The starting design is a 63-residue minibinder against a PPOX class F420-dependent enzyme from Actinomycetota. Its second helix lies along the target and supplies most of the interface, helped by the first helix and the loop between them.

Target sequence: MTLNPEVRRAFDSTALAHLATVLPDGSPHSIPLWVGTRGDHIVFLTGPQSRKARNLRRDPRVALSVAPADNPYQPVIVRGRVVEWIEGDAAWEIIDEISTKYIGQPYSREQDRVVLVVEAEHQTVGLT

Starting design: PSALLNILIKIIRAFLKWFKKNILKGSDDADTIQEYLYQVLIIKADHFAERVESGRLGEPDPQ

This is the structural model for those sequences.
């Protein structure tokens, strides 16, 4: 699904996204995190054994929201699913792009990280 | 890259290693919480380092 321009702007900004995933018992889990875009996909990094990673291996459904700092009355809401897991050097290229957006430099290689690629299935921009 | 930011990142990592071990104590969310705190704290460290290097220390955090 092609990203709406306002959705792309929000996920390319330095605001945090709020990620919701599904726990084994079907209840929701949520955490804010760094995000970015890659083409028409939303991307984020995580530890491969994190709660969110374990949730997404079992159930790939996600919800993501961003409240832009300069326009908090126009939140951006996405529902979709993880369609790809990227590891190794290809993942670290994406991770470094995300890191450079937030802090102007590459991400530390202290721990293993994976990139999760989200395809949007529904997109909403608040007040419109 | 900022030398001050890199020093602050090392301090943040040491603190988060201690925090995970002593406060989170193997909680199922421990890795997720540590990762979140790292991501938030290094944004704040970057803003601080930028203010120091530009001579604007003491101004409000723009984020």
């Amino acid at each position: 699904m092609t990203l709406n321009p306002e959705v792309r702007r929000a996920f390319d900004s330095t605001a945090l996204a709020h990620l919701a995933t599904v726990l084994p018992d079907g209840s929701p889990h949520s955490i804010p995190l760094w995000v970015g875009t890659r083409g028409d996909h939303i991307v984020f990094l995580t530890g491969p054994q994190s709660r969110k990673a374990r949730n997404l291996r079992r159930d790939p459904r996600v919800a993501l929201s961003v409240a832009p700092a300069d326009n908090p009355y126009q939140p951006v809401i996405v529902r979709g699913r993880v369609v790809e897991w990227i590891e190794g050097d290809a993942a670290w290229e994406i991770i470094d792009e995300i890191s450079t957006k937030y802090i102007g430099q590459p991400y530390s290689r202290e721990q293993d990280r994976v990139v999760l690629v989200v395809e949007a299935e529904h997109q909403t921009v608040g007040l419109t | 890259p900022s030398a001050l930011l890199n020093i602050l990142i090392k301090i943040i990592r040491a603190f988060l290693k201690w925090f995970k071990k002593n406060i989170l104590k193997g909680s199922d969310d421990a890795d997720t919480i540590q990762e979140y705190l790292y991501q938030v704290l290094i944004i704040k460290a970057d803003h601080f380092a930028e203010r120091v290097e530009s001579g604007r220390l003491g101004e409000p955090d723009p984020q």

On helix 2, binder T32, E35 and Y36 meet the region around target I31, P32, R51 and K52, while binder Q39, I42 and I43 gather around target W34. Helix 1 reaches the target loop carrying Q105, S108 and E110. All structures and binding effects described here are computed, and none has been measured. Each mutant is made from, and compared with, the working design, meaning the best one so far.

## Mutant 1: I43V

Q: What happens when I43V shortens a side chain on binder helix 2?

A: The modelled interface deteriorates. I43 rests against target W34 and Y102, and with valine the binder has no reliable placement. The lost carbon may be needed to reach those aromatic rings. I43 stays.

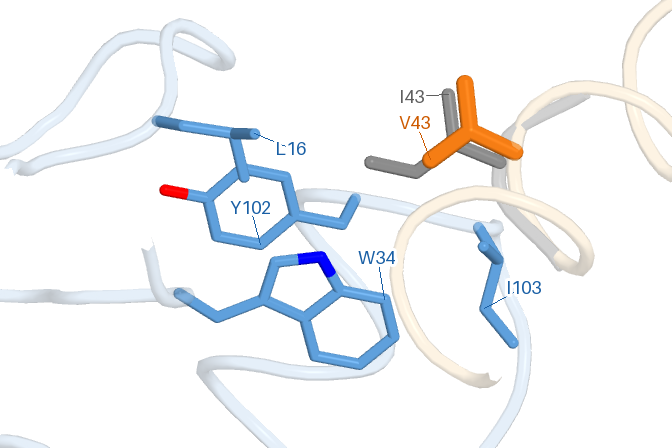
I43V is shown with the old side chain in gray, the new one in orange, and target L16, W34, Y102 and I103 in blue. Each close-up shows one of several predicted models, with close polar atoms joined by dashes; the text follows the consensus of the predictions, so the two can differ.

## Mutant 2: I9V

Q: How does the same shortening fare on helix 1, as I9V?

A: Predicted binding is about the same. I9 only grazes target Q105, and valine grazes target S108 instead, while binder I43 loses its contact with target Y102. Position 9 seems peripheral, and the substitution is not kept.

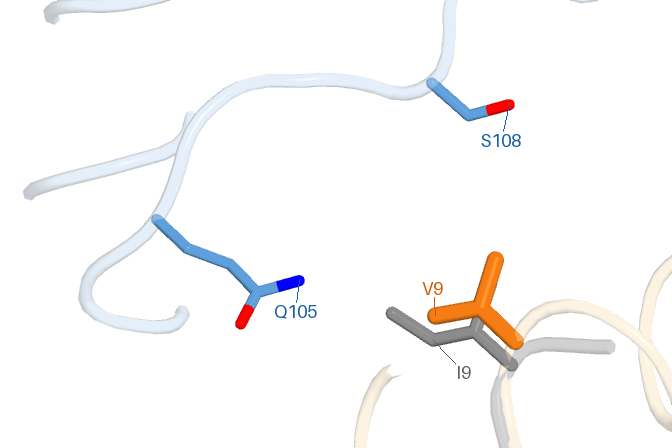
I9V appears beside target Q105 and S108.

## Mutant 3: D46F

Q: What does D46F, an aromatic ring in place of an acid on helix 2, do?

A: It leaves the modelled interface about level. Both side chains lie against target I103, so the extra hydrophobic surface finds no new partner. D46 remains.

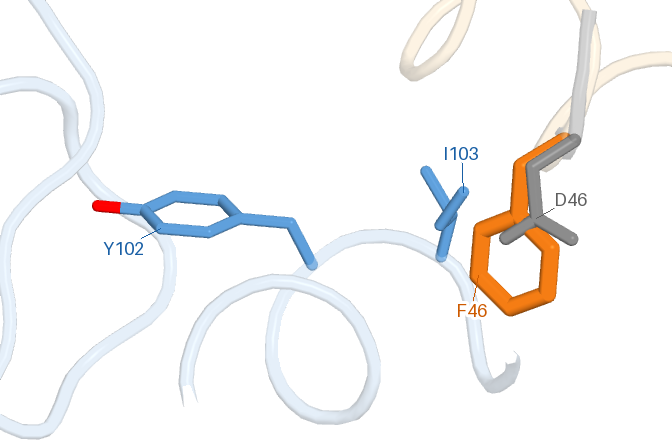
D46F is drawn with target Y102 and I103.

## Mutant 4: Q39A

Q: What follows when Q39A cuts a helix 2 side chain to a methyl group?

A: The mutant is less likely to bind, by the model. Q39 both packs against target W34 and hydrogen-bonds with it, including to its backbone. The alanine mutant cannot be placed with confidence, plausibly because it lacks glutamine's reach and amide group. Q39 is retained.

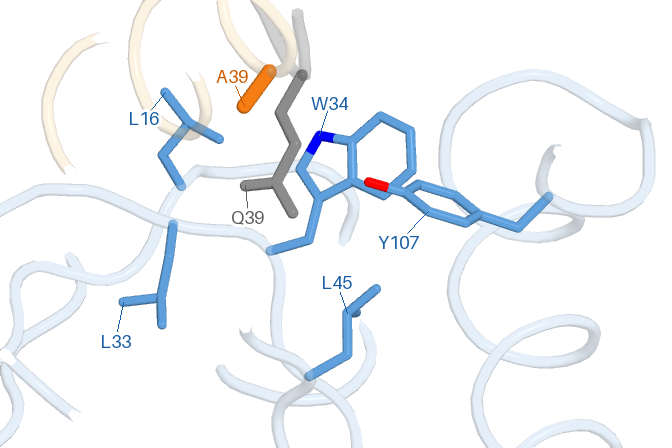
Q39A is shown among target L16, L33, W34, L45 and Y107.

## Mutant 5: D29H

Q: How does the binder's connecting loop respond to D29H?

A: The modelled interface deteriorates. Binder D29 hydrogen-bonds to target H29, and the mutant yields no dependable bound structure. A bulkier ring may be unable to reproduce that bond's geometry. The aspartate stays.

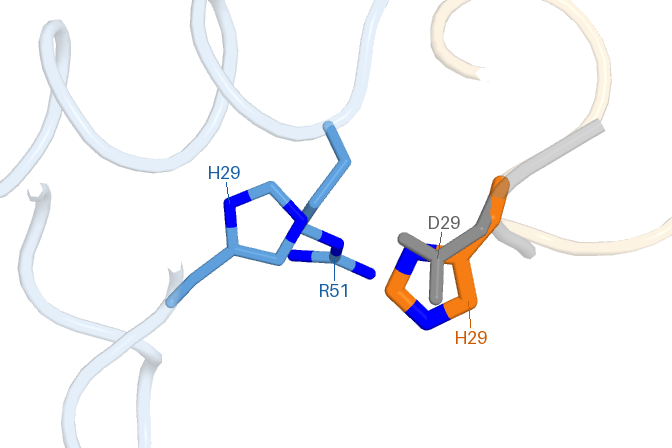
Binder substitution D29H appears with target H29 and R51.

## Mutant 6: T32D

Q: What is the effect of T32D, which adds a negative charge early in helix 2?

A: By the model, this mutant is far more likely to bind. Threonine touches target I31 and hydrogen-bonds to the backbone of target R51. Aspartate gives up I31 but sits against target S50 and R51, bonds to the backbone of R51 and K52, and forms a salt bridge with K52. A short carboxylate probably suits this spot because it can accept backbone hydrogen bonds while pairing with a positive charge. T32D enters the working design.

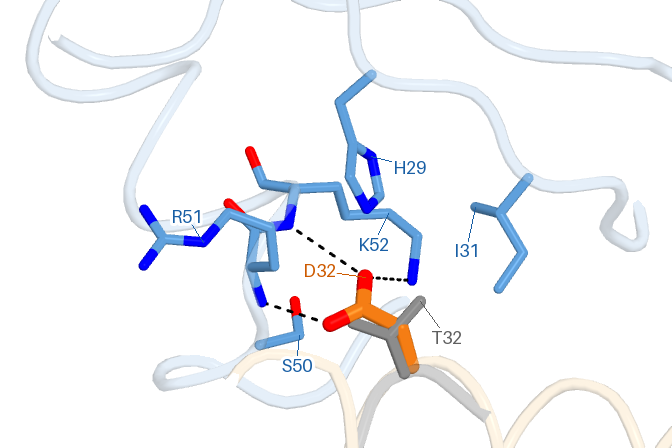
T32D is shown with target H29, I31, S50, R51 and K52.

## Mutant 7: Y36E

Q: What about another acid one helical turn along, Y36E?

A: The modelled interface deteriorates sharply. Y36 covers target I31 and P32, and the mutant has no convincing placement. Glutamate probably removes that ring packing and puts a charge against a nonpolar surface. Y36 is kept.

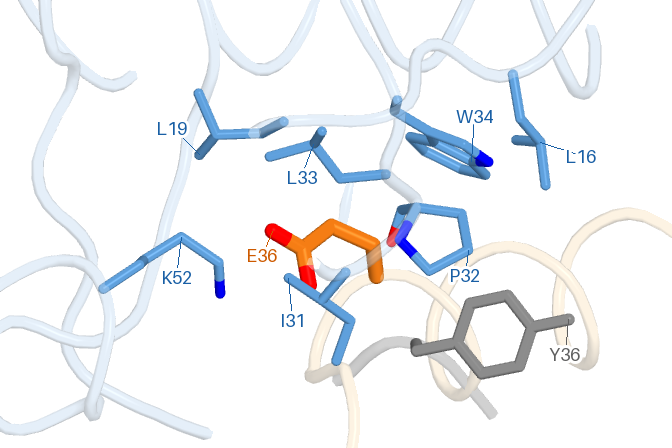
The Y36E mutant is laid onto the earlier design's pose, near target I31, P32, L33 and W34.

## Mutant 8: D32H

Q: How does a ring fare at binder position 32, with D32H?

A: Binding becomes far less likely, by the model. D32 engages the backbone of target R51 and K52 as well as the charge of K52, whereas the mutant gives no trustworthy complex. Histidine, larger and mostly neutral, presumably fills neither role well. D32 stays.

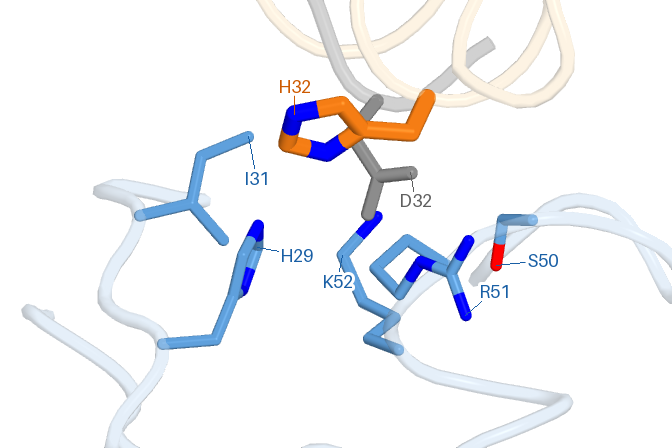
D32H appears among target H29, I31, S50, R51 and K52.

## Mutant 9: E35W

Q: What does the helix 2 substitution E35W bring?

A: It brings a large deterioration in the modelled interface. E35 hydrogen-bonds to target T46 and the G47 backbone and forms salt bridges with target K52 and R113. With tryptophan, the binder's position is uncertain. A bulky neutral ring seems a poor match for this polar, positive site, and E35 remains.

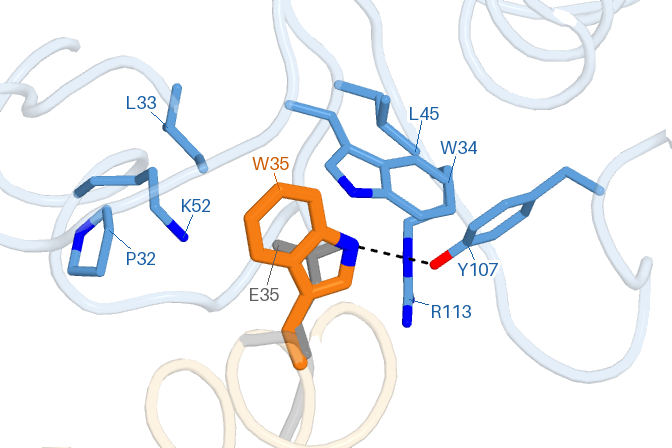
E35W is drawn with target residues including W34, L45, K52, Y107 and R113.

## Mutant 10: I42A

Q: What happens when I42A trims a hydrophobic side chain on helix 2?

A: The modelled interface improves. Alanine still touches target W34 and I103, and the contact changes lie elsewhere. Binder R13 gains a hydrogen bond to the backbone of target S108 but loses its salt bridge with target E110. Binder Y38 now meets S108, and binder E35 trades target T46 for a hydrogen bond to target Y107. The smaller residue may let the helix settle differently. I42A is carried forward alongside T32D.

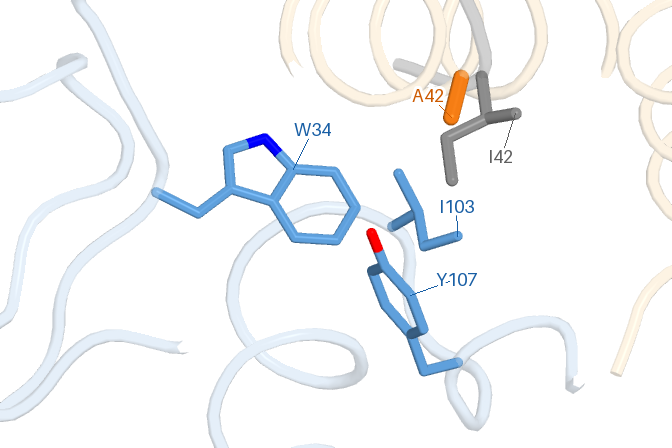
I42A is shown beside target W34, I103 and Y107.

## Mutant 11: D46K

Q: Does reversing a charge on helix 2 with D46K matter?

A: The mutant is about as likely to bind, by the model. Lysine leans on target I103 as aspartate does, while binder Y38 loses its packing against target S108. Charge appears unimportant here, and the working design is unchanged.

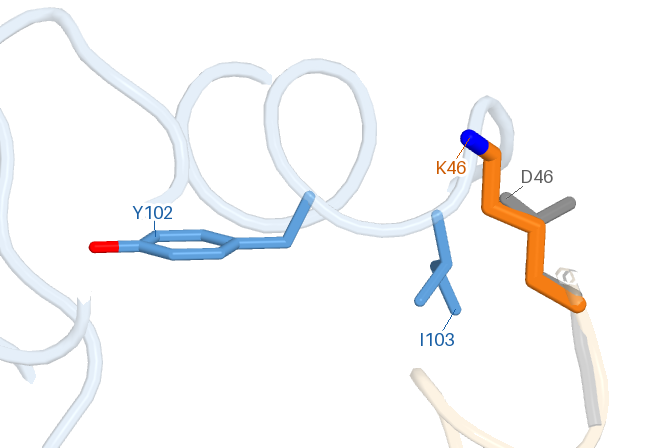
D46K appears with target Y102 and I103.

## Mutant 12: I43Y

Q: What if binder position 43 grows, through I43Y?

A: The modelled interface holds steady. Tyrosine keeps target Y102 and exchanges target W34 for packing and a hydrogen bond with target T14. Binder Q39 loses a backbone hydrogen bond to W34, and binder A42 no longer touches it. Gains and losses may cancel, and I43 stays.

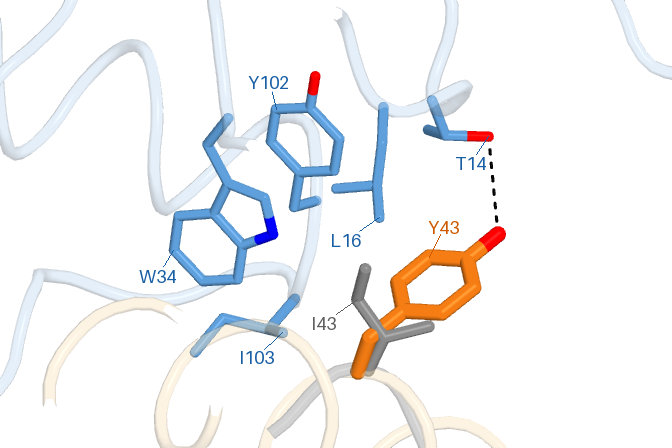
I43Y is drawn with target T14, L16, W34, Y102 and I103.

## Mutant 13: D29N

Q: How does D29N, a neutral residue of similar shape in the loop, compare?

A: Predicted binding hardly moves. Asparagine preserves the hydrogen bond to target H29, and binder D28 adds packing against target R51. Together with D29H, this suggests that size and hydrogen bonding matter more here than charge. D29N is not adopted.

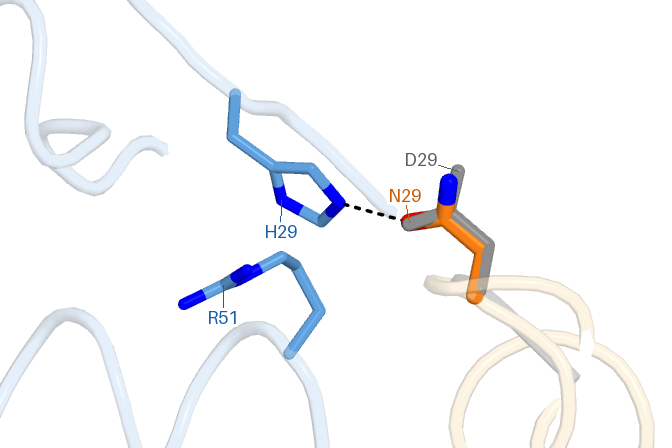
D29N is shown next to target H29 and R51.

## Mutant 14: D32Y

Q: What does a tyrosine early in helix 2 do, in D32Y?

A: The model makes this mutant far less likely to bind. Aspartate fits closely against target S50, R51 and K52, and no reliable arrangement emerges with tyrosine. Its ring is probably too large, and its hydroxyl cannot replace a salt bridge. D32 is retained.

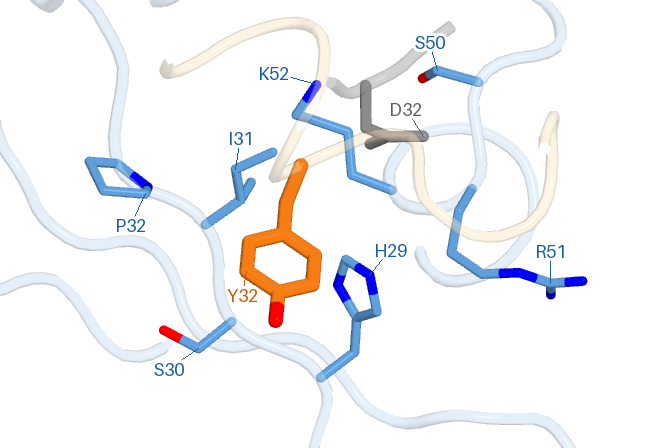
The D32Y mutant is overlaid on the earlier design's pose, near target I31, S50, R51 and K52.

## Mutant 15: D46N

Q: What comes of turning an acid on helix 2 into an amide with D46N?

A: The modelled interface is much the same. Asparagine contacts target I103, as aspartate, phenylalanine and lysine all do, so this contact seems to ask little of the side chain. D46 stays.

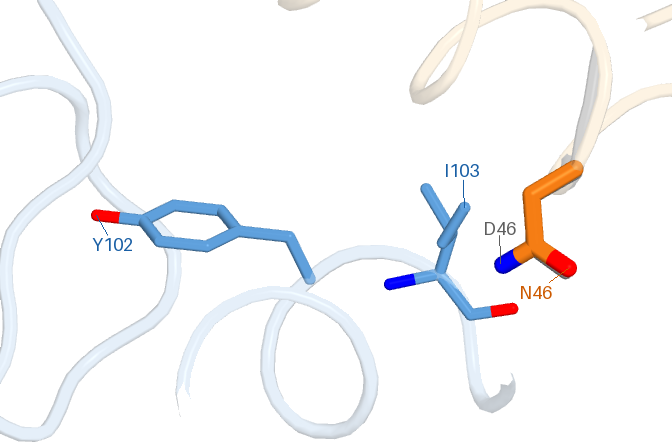
D46N is drawn beside target Y102 and I103.

## Mutant 16: K20S

Q: How does K20S, a small polar residue for a long basic one on helix 1, fare?

A: The likelihood of binding is essentially unchanged, by the model. K20 only brushes target Q111, and serine makes no lasting target contact, so there is apparently little to lose. The substitution is left out.

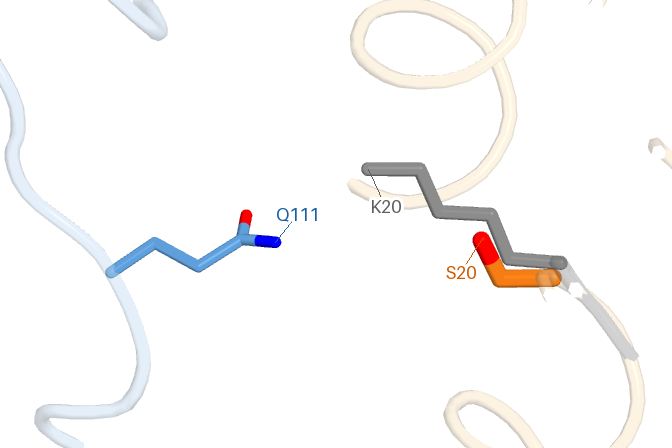
K20S appears with target Q111.

## Mutant 17: R13V

Q: What follows from R13V, which puts a short hydrophobic residue on helix 1?

A: The mutant is more likely to bind, by the model. R13 hydrogen-bonds to target S108 and lies against S108 and E110, but it also sits near the like charge of target R113. Valine keeps only the E110 contact. Binder E35 loses its bond to target Y107, regains target T46 and picks up a salt bridge with target K52. Relief of repulsion may outweigh the lost hydrogen bonds. R13V joins the working design.

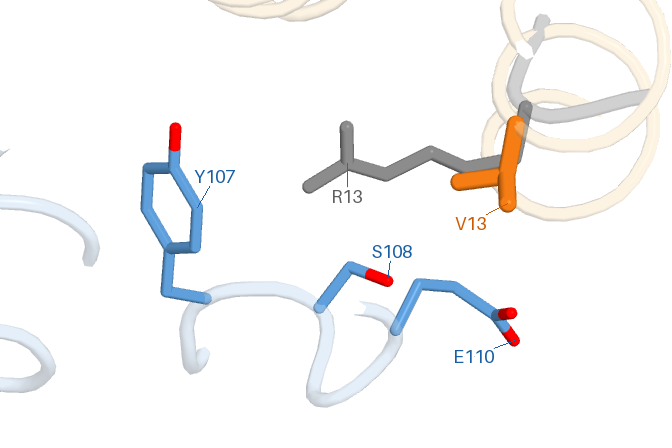
R13V is shown with target Y107, S108 and E110.

## Mutant 18: D32Y

Q: With V13 now in the binder, what does D32Y do?

A: The modelled interface again deteriorates greatly. The substitution removes the carboxylate that holds target R51 and K52, and the binder cannot be confidently positioned. The change on helix 1 evidently does not compensate, and D32 remains.

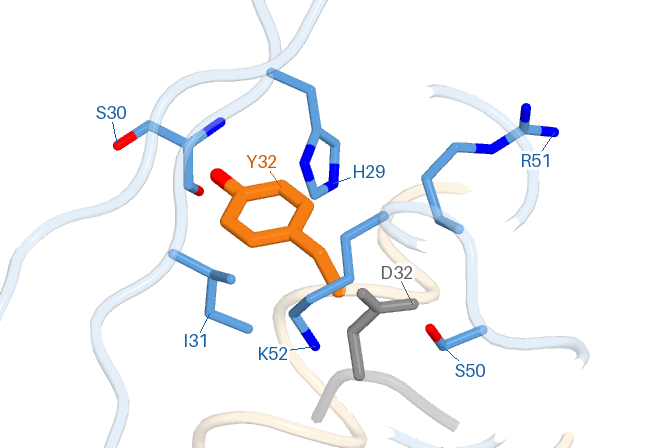
This D32Y mutant is superimposed on the earlier design's pose, with target H29, S30, I31, S50, R51 and K52.

## Mutant 19: P1Y

Q: What does P1Y do at the binder's N-terminal tip?

A: Predicted binding stays about level. Proline has no consistent target partner, whereas tyrosine lies against target Q105 and P106. The contacts do not explain why this added packing brings no gain. P1 is kept.

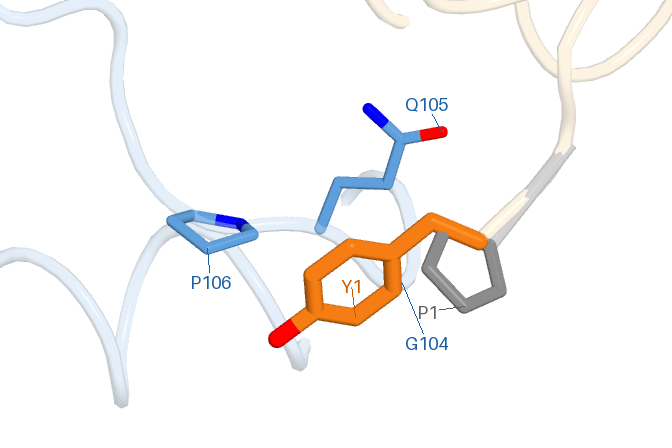
P1Y appears beside target G104, Q105 and P106.

## What the target wants

The best design overall carries R13V, T32D and I42A, and by the model it is far more likely to bind than the starting design.

Final design: PSALLNILIKIIVAFLKWFKKNILKGSDDADDIQEYLYQVLAIKADHFAERVESGRLGEPDPQ

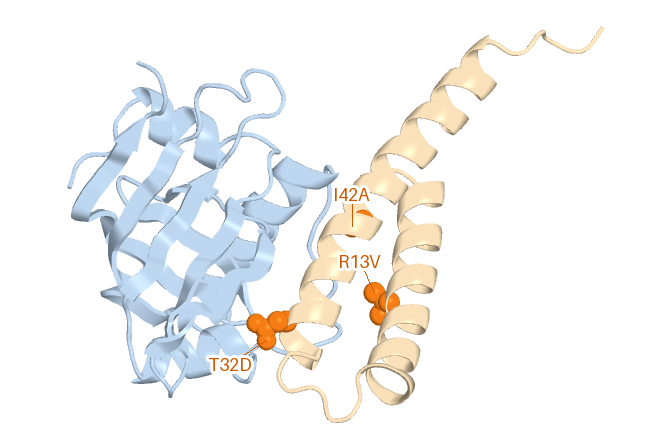
The whole final complex is shown with the target in pale blue, the binder in pale orange and the side chains that differ from the start as orange spheres.

The predictions favor an interface carried by binder helix 2. Position 32 wants a short acid against target R51 and K52, and position 35 a glutamate reaching target K52 and R113. The rings tried at these two positions are strongly disfavored. Acid does not suit every site, however: at binder position 36, tyrosine over target I31 and P32 is far preferable to glutamate.

Around target W34, the preferred size depends on the position. The model favors glutamine over alanine at binder position 39, alanine over isoleucine at 42, and something larger than valine at 43, where isoleucine and tyrosine do about equally well.

Beyond that helix, the predictions favor a compact hydrogen-bonding residue at binder position 29, aspartate or asparagine rather than histidine. At position 13 they prefer valine to arginine, which suggests avoiding positive charge near target R113. Binder positions 1, 9, 20 and 46 tolerate the substitutions tried, with no predicted gain.